# Fitting a nanobody to a DUF493 domain protein

The chemical problem at this site was to cover a mixed surface with a single binder. The target, a DUF493 domain-containing protein from Gammaproteobacteria, presented an N-terminal loop, strands bearing hydrophobic side chains, and a helix on which acidic residues sat beside greasy ones. Burying nonpolar surface generally helps binding, but burying a charge without a partner is costly.

Target sequence: MHLNEELWEFPCEFPLKVMGPSEAPLQTIFGAIINKYLPEFDPSTLGIKKSRTGKHQSVTATLWVTDKKQVLGLYEDLAAHQENSSDISLVL

Starting nanobody (VHH): DVQLQESGGGLVQAGGSLRLSCAASGSIDSFIMLGWWRQAPGKEREFVARILFTGRTYLADSVKGRFTISIDSAENTLALQMNRLKPEDTAVYYCFAINKGEYWGQGTQVTVSS

Backbone model:
Amino acid sequence: MHLNEELWEFPCEFPLKVMGPSEAPLQTIFGAIINKYLPEFDPSTLGIKKSRTGKHQSVTATLWVTDKKQVLGLYEDLAAHQENSSDISLVL
Amino acid sequence: DVQLQESGGGLVQAGGSLRLSCAASGSIDSFIMLGWWRQAPGKEREFVARILFTGRTYLADSVKGRFTISIDSAENTLALQMNRLKPEDTAVYYCFAINKGEYWGQGTQVTVSS
Repeated sequence: MHLNEELWEFPCEFPLKVMGPSEAPLQTIFGAIINKYLPEFDPSTLGIKKSRTGKHQSVTATLWVTDKKQVLGLYEDLAAHQENSSDISLVL
Repeated sequence: DVQLQESGGGLVQAGGSLRLSCAASGSIDSFIMLGWWRQAPGKEREFVARILFTGRTYLADSVKGRFTISIDSAENTLALQMNRLKPEDTAVYYCFAINKGEYWGQGTQVTVSS
């Protein structure tokens, strides 16, 4: 599958969300991956929500991206983390 | 606005197979990620599988080895091949797609009888 670049106009706001168990260091993991591509991003601005039971959390960012490589790299790195640990259960 | 439409659901006996399809109104190659969720009666929605723009797939432990996710670019569809179905797979199955936001289908019912 090849991503069609004509549908993406940069720069833009890009919403990104990760979900995982409440005990996972999800804010730290997500923030570090974002900083790899957006070094000036402040991880303390991440929005954290817990599930009704408190067993799960979601961490949301709205990123200012200037290049499709940033978005592709973010999804690839998050997906790799999901595949290799139980800390990320879903990337959206 | 992107529209997603699932098809292929139905009633099947345990051990059987079904193939779900999700047709997109826009080019399926425009999405960074596509996948499937399901929701059984009285349960929370459950992740089933997703496929990235790179072609990499990831499936939930409960369906690994039985389900396969794929994209048919020529038919502009996302597919979920479901083999060795169990009563526990009974649910409404939703496709989703991601491109600067989330798009969801309306769902298709899969019922697995014992």

Residues are numbered sequentially along each chain, without an antibody numbering scheme. All structures and binding effects described here came from a prediction model, with no laboratory testing. Each round was built on the current lead and compared with it, beginning with the starting nanobody.

## CDR1 and CDR3 near the target's N-terminus

Round 1 made F31V in CDR1, where the phenylalanine only grazed target M1 and L3. In this binder, the change was predicted to have little effect on binding. Valine brushed target H2 and L3 just as lightly, suggesting that the ring had contributed little. The lead stayed as it was.

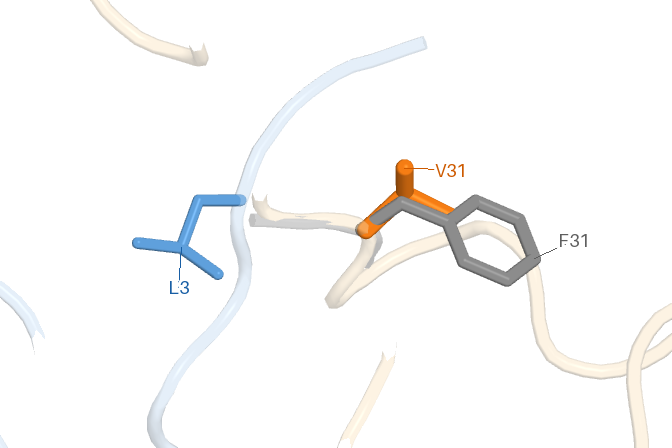
F31V near target L3, with the old side chain in gray, the new one in orange and target residues in blue. These views use one predicted model apiece and draw its polar contacts as dashes; the text follows the consensus of the predictions, so the two can differ.

Round 2 combined F31A with I98Y in CDR3. Binder F31 lay loosely by target M1 and L3, while I98 rested against target L92. The pair sharply decreased predicted affinity and was dropped. The model could not place the variant reliably, so there were no contacts to interpret. Tyrosine may have crowded the strands, but neither change was tested alone.

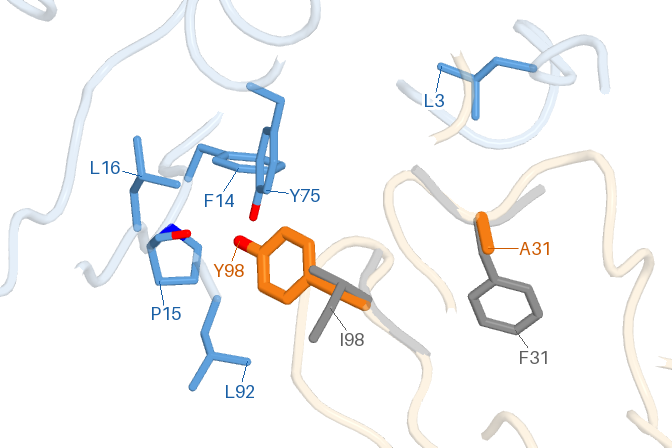
I98Y/F31A overlaid on the lead's pose, with target L3, F14, P15, L16, Y75 and L92.

Round 3 tried K100F, replacing a CDR3 lysine that lay against target C12 and F14. The predicted effect on binding was favorable, and this became the current lead. Phenylalanine kept those neighbors and also reached target W8 and V71. Such a nonpolar patch probably suited an uncharged side chain better than a lysine with no salt bridge.

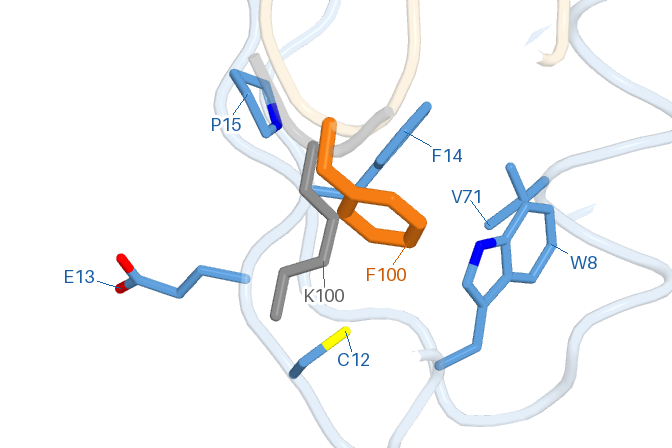
K100F among target W8, C12, E13, F14, P15 and V71.

## CDR2 against the helix

Round 4 introduced F53L, where the binder's ring touched target L3, L72 and E76. Modelled binding was essentially unchanged, and the lead was retained. Leucine made no lasting contact, although binder S30 gained a backbone hydrogen bond to target W8. Either the ring mattered less than its contacts implied, or adjustments elsewhere compensated.

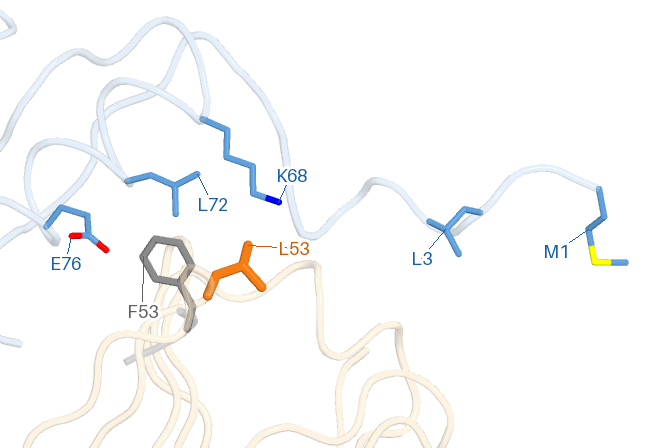
F53L with target M1, L3, K68, L72 and E76.

Round 5 changed the neighboring position with L52N. The leucine sat against target E76 and A79. This greatly decreased the binder's predicted affinity and was discarded. No dependable bound structure emerged. Asparagine is close to leucine in size but polar, so a plausible explanation was that this stretch of helix needed nonpolar cover.

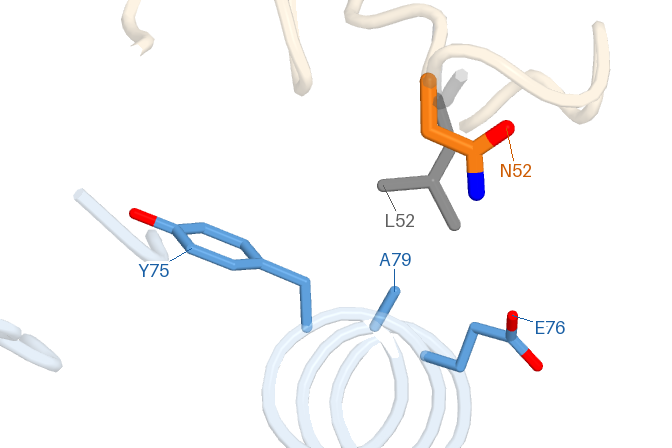
L52N overlaid on the lead's pose, beside target Y75, E76 and A79.

## Between the strands and the helix

Round 6 made I98R, at an isoleucine that now contacted target Y75 and L92. Its computed effect on binding was favorable, making K100F/I98R the current lead. Arginine lay along target F14 and L92 and hydrogen-bonded to Y75 and the backbone of P15. Binder M33 also settled against target Y75 and L92. Arginine's flexible stem probably preserved the hydrophobic contact while its tip reached polar groups that isoleucine could not use.

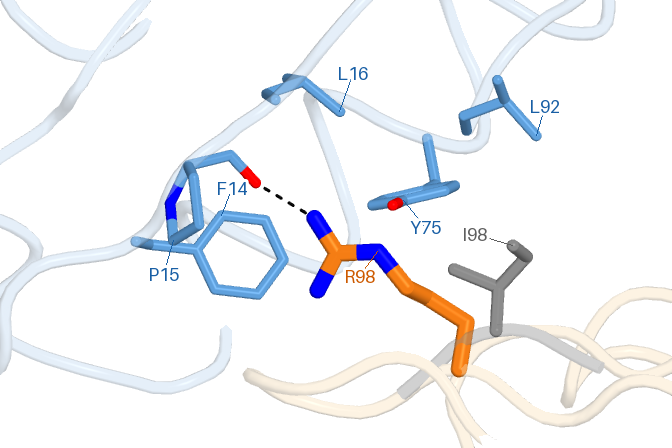
I98R with target F14, P15, L16, Y75 and L92.

Round 7 tested I32A in CDR1, where isoleucine nestled against target V71, L72 and Y75. The change was predicted to impair binding and was not kept. Alanine reached only Y75, and binder R98 lost its hydrogen bond to that tyrosine. A methyl group was probably too small to fill this hydrophobic patch.

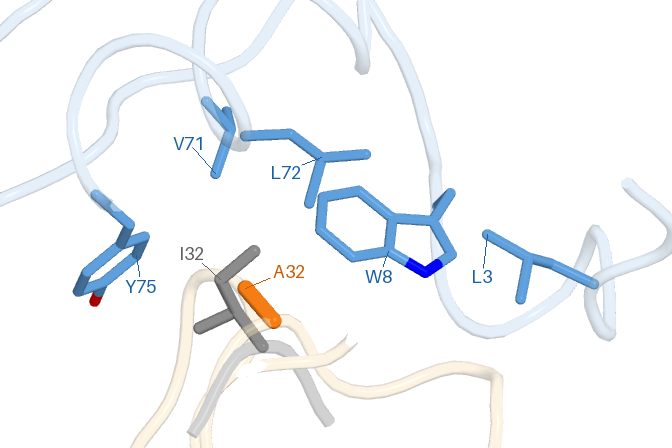
I32A facing target L3, W8, V71, L72 and Y75.

Round 8 paired Y58T in CDR2 with N99W in CDR3. The tyrosine leaned on target Q82 and E83, and the asparagine on target W8. Together they caused a large drop in predicted affinity, leaving the lead in place. The model found no trustworthy binding arrangement. Lost coverage at binder position 58, excess bulk at 99, or both could have been responsible.

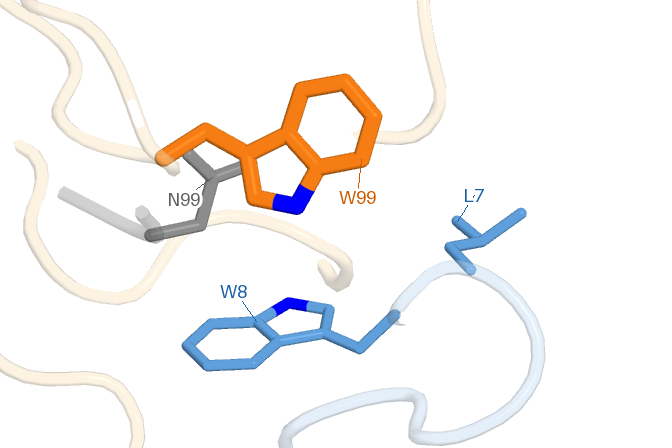
N99W near target L7 and W8.

Round 9 made Y58L alone, again replacing the ring that covered target Q82 and E83. The predicted effect was unfavorable, so tyrosine stayed. Leucine touched only Q82, and binder R50 lost its salt bridge to target E83. The broad ring may have helped hold that charged pair in place.

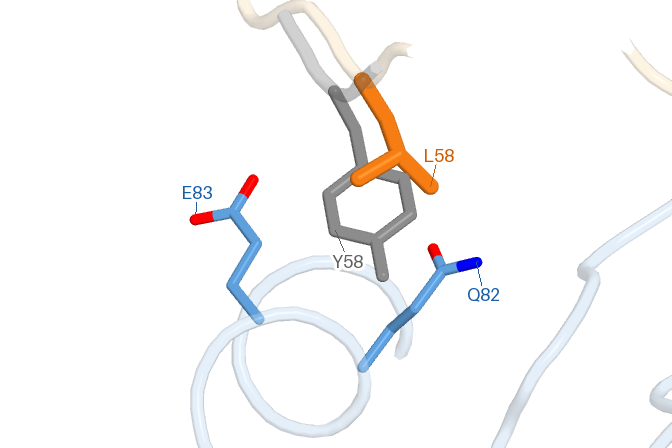
Y58L beside target Q82 and E83.

Round 10 tried F100N, with the binder's phenylalanine resting on target W8 and F14. The change had no clear effect on modelled binding, and F100 was retained. Asparagine touched the same residues. This put round 3 in a different light: removing lysine may have mattered more than adding a ring, although the arrival of binder R98 had since altered the surroundings.

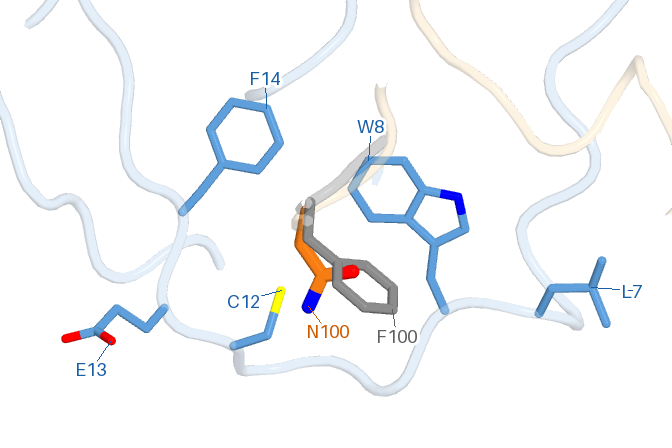
F100N with target L7, W8, C12, E13 and F14.

## Along the N-terminal loop

Round 11 introduced D29L in CDR1. The aspartate lay against target N4 and hydrogen-bonded to it, including a backbone-to-backbone link. The change decreased predicted affinity and was set aside. Leucine held no stable contact with the target. It apparently gave up aspartate's interactions without finding a replacement, and even the backbone link was lost.

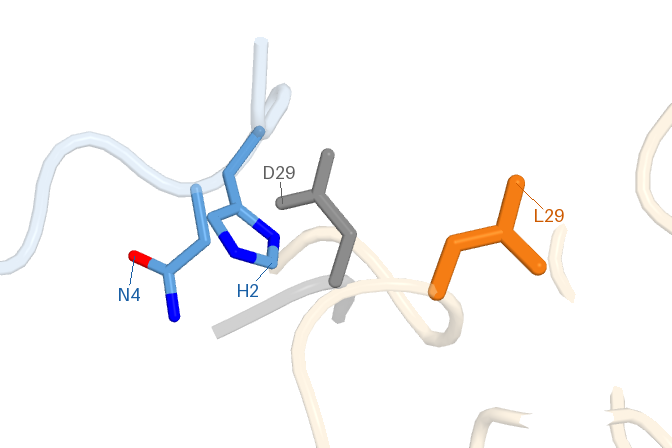
D29L near target H2 and N4.

Round 12 made F31W, at a ring that barely reached target L3. The computed effect on binding was about neutral, and the lead did not change. Tryptophan gained contact with target M1, but binder I32 lost target V71, and binder M33 lost target Y75 and L92. With valine also tolerated, position 31 seemed fairly indifferent to size.

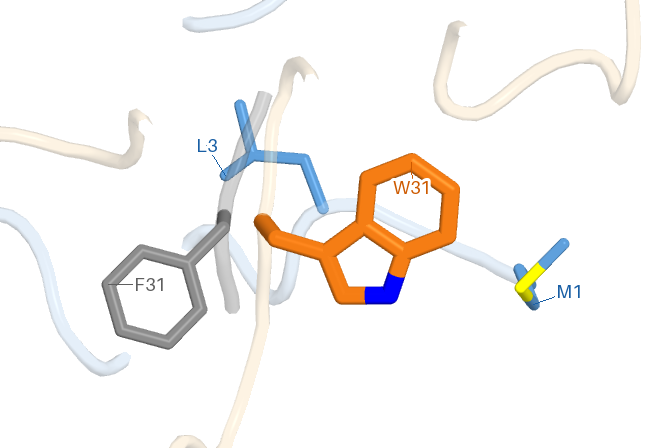
F31W beside target M1 and L3.

Round 13 tested F53Y, where the binder's phenylalanine contacted target L3 and L72. This was predicted to leave binding much the same, so it was not adopted. Tyrosine kept both contacts and formed no hydrogen bond to the target, suggesting that its hydroxyl had little to offer.

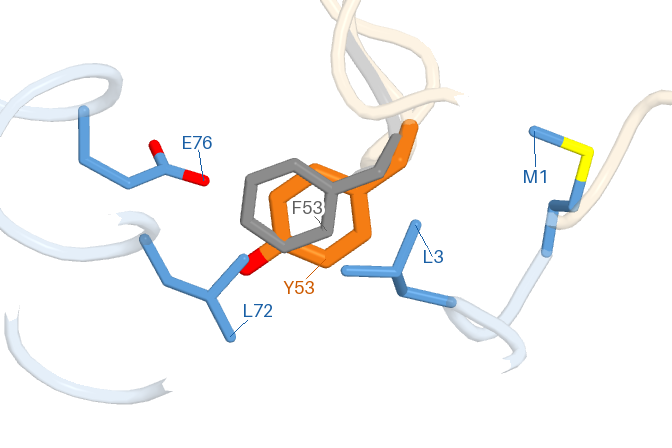
F53Y with target M1, L3, L72 and E76.

Round 14 tried S27Q, lengthening a CDR1 serine that only skimmed target N4. Predicted affinity hardly moved, and serine stayed. Glutamine did form a hydrogen bond to N4. At the edge of an interface, such a bond may merely replace one with water, which could explain the lack of gain.

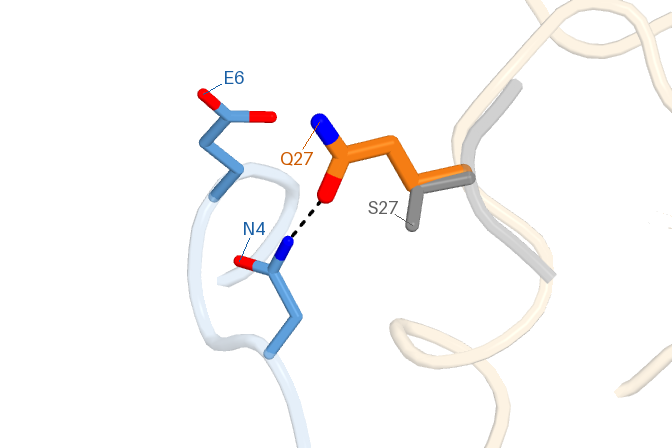
S27Q near target N4 and E6.

## The helix glutamates and the loop's tip

Round 15 made R56Q in CDR2. The arginine formed salt bridges with target E76 and E83 and lay against A80. The predicted effect on binding was unfavorable, and R56 was kept. Glutamine managed only a hydrogen bond to E83, while binder T54 lost its hydrogen bond to target E76. Spanning the glutamates probably required arginine's reach and positive charge.

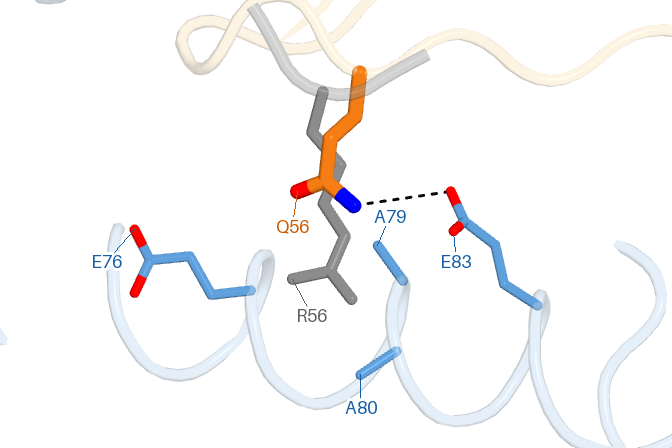
R56Q facing target E76, A79, A80 and E83.

Round 16 combined D29F and F53I. Binder D29 was hydrogen-bonded to target N4, and binder F53 touched target L3 and L72. Together the changes were predicted to improve binding, and both entered the current lead. F29 lay against target M1 and preserved the backbone link to N4, while I53 touched only target L3. Binder R98 lost its hydrogen bond to target Y75, so that bond appeared dispensable. A ring may have reached the methionine where leucine had not, but the gain could not be assigned to either change alone.

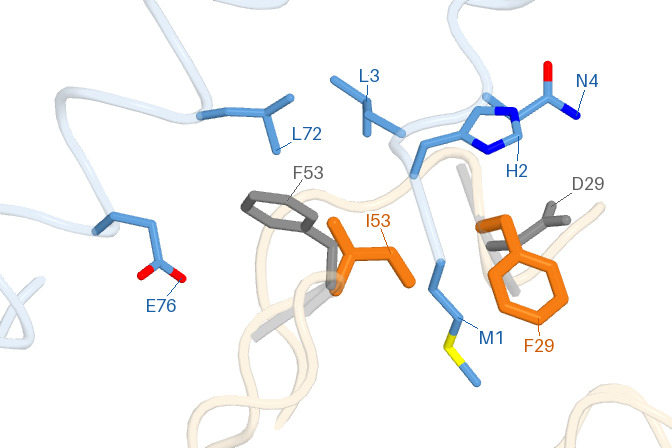
D29F/F53I with target M1, H2, L3, N4, L72 and E76.

Round 17 paired R50K in CDR2 with N99T in CDR3. The arginine hydrogen-bonded to target Q82 and formed a salt bridge with E83, while the asparagine touched target W8. Predicted affinity fell steeply, and the pair was rejected. Lysine turned toward target L90 and the backbone of V91, leaving Q82 and E83, while threonine contacted target L7 and W8. Binder L52, I53 and R56 also lost contacts. Lysine may have been unable to reproduce arginine's hydrogen-bond geometry, though threonine's share of the loss was unknown.

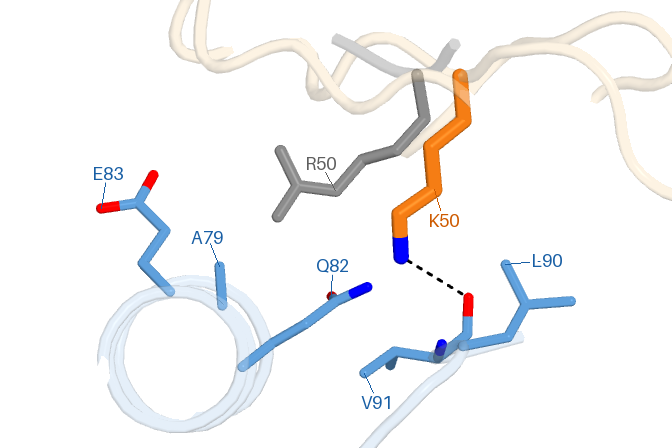
R50K with target A79, Q82, E83, L90 and V91.

Round 18 made F29Y, at the binder residue that covered target M1 and paired with the backbone of N4. The predicted effect was negligible, and F29 stayed. Tyrosine preserved both interactions, suggesting that either ring suited the position.

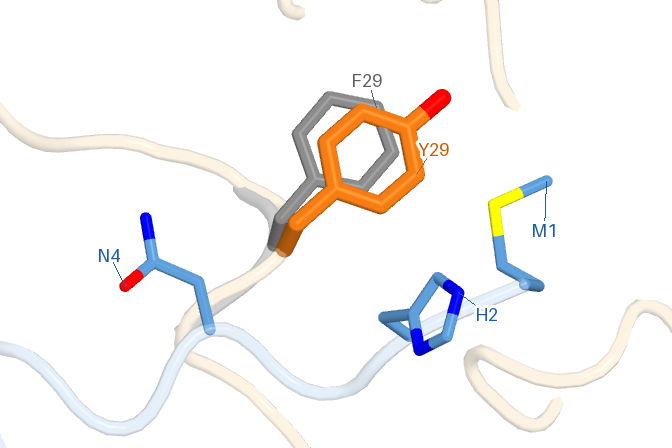
F29Y beside target M1, H2 and N4.

## What the target wants from a binder

The best design overall was the round 16 lead, carrying D29F/F53I/I98R/K100F. Its predicted binding was far better than that of the starting nanobody, and its interface was modelled with confidence.

Final sequence: DVQLQESGGGLVQAGGSLRLSCAASGSIFSFIMLGWWRQAPGKEREFVARILITGRTYLADSVKGRFTISIDSAENTLALQMNRLKPEDTAVYYCFARNFGEYWGQGTQVTVSS

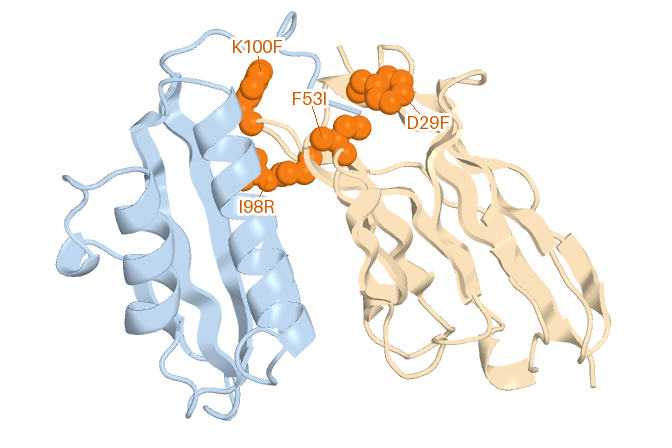
The final complex, with the target in pale blue, the binder in pale orange and side chains that differ from the start as orange spheres.

On the helix, the predictions favored nonpolar cover beside positive charge. Binder I32 filled the patch at target V71, L72 and Y75, and binder L52 covered target Y75 and E76. Binder R56 bridged target E76 and E83, while binder R50 and Y58 met target Q82 and E83.

At the strands, they favored arginine at binder position 98, combining nonpolar contact with a hydrogen bond to the target's P15 backbone. An uncharged residue suited position 100, near target W8. Binder M33 and framework residues W37 and F47 covered target L90 and L92 between them, but were never varied.

At the N-terminal loop, the predictions favored keeping the backbone link from binder position 29 to target N4, with an aromatic ring against M1 in the I53 background. Binder positions 27, 31 and 53 tolerated the single changes tried.

The predictions argued against shrinking binder I32, making L52 polar, removing the charge of R56, or placing leucine at 29 or 58. They also strongly disfavored F31A/I98Y, Y58T/N99W and R50K/N99T, though only as pairs.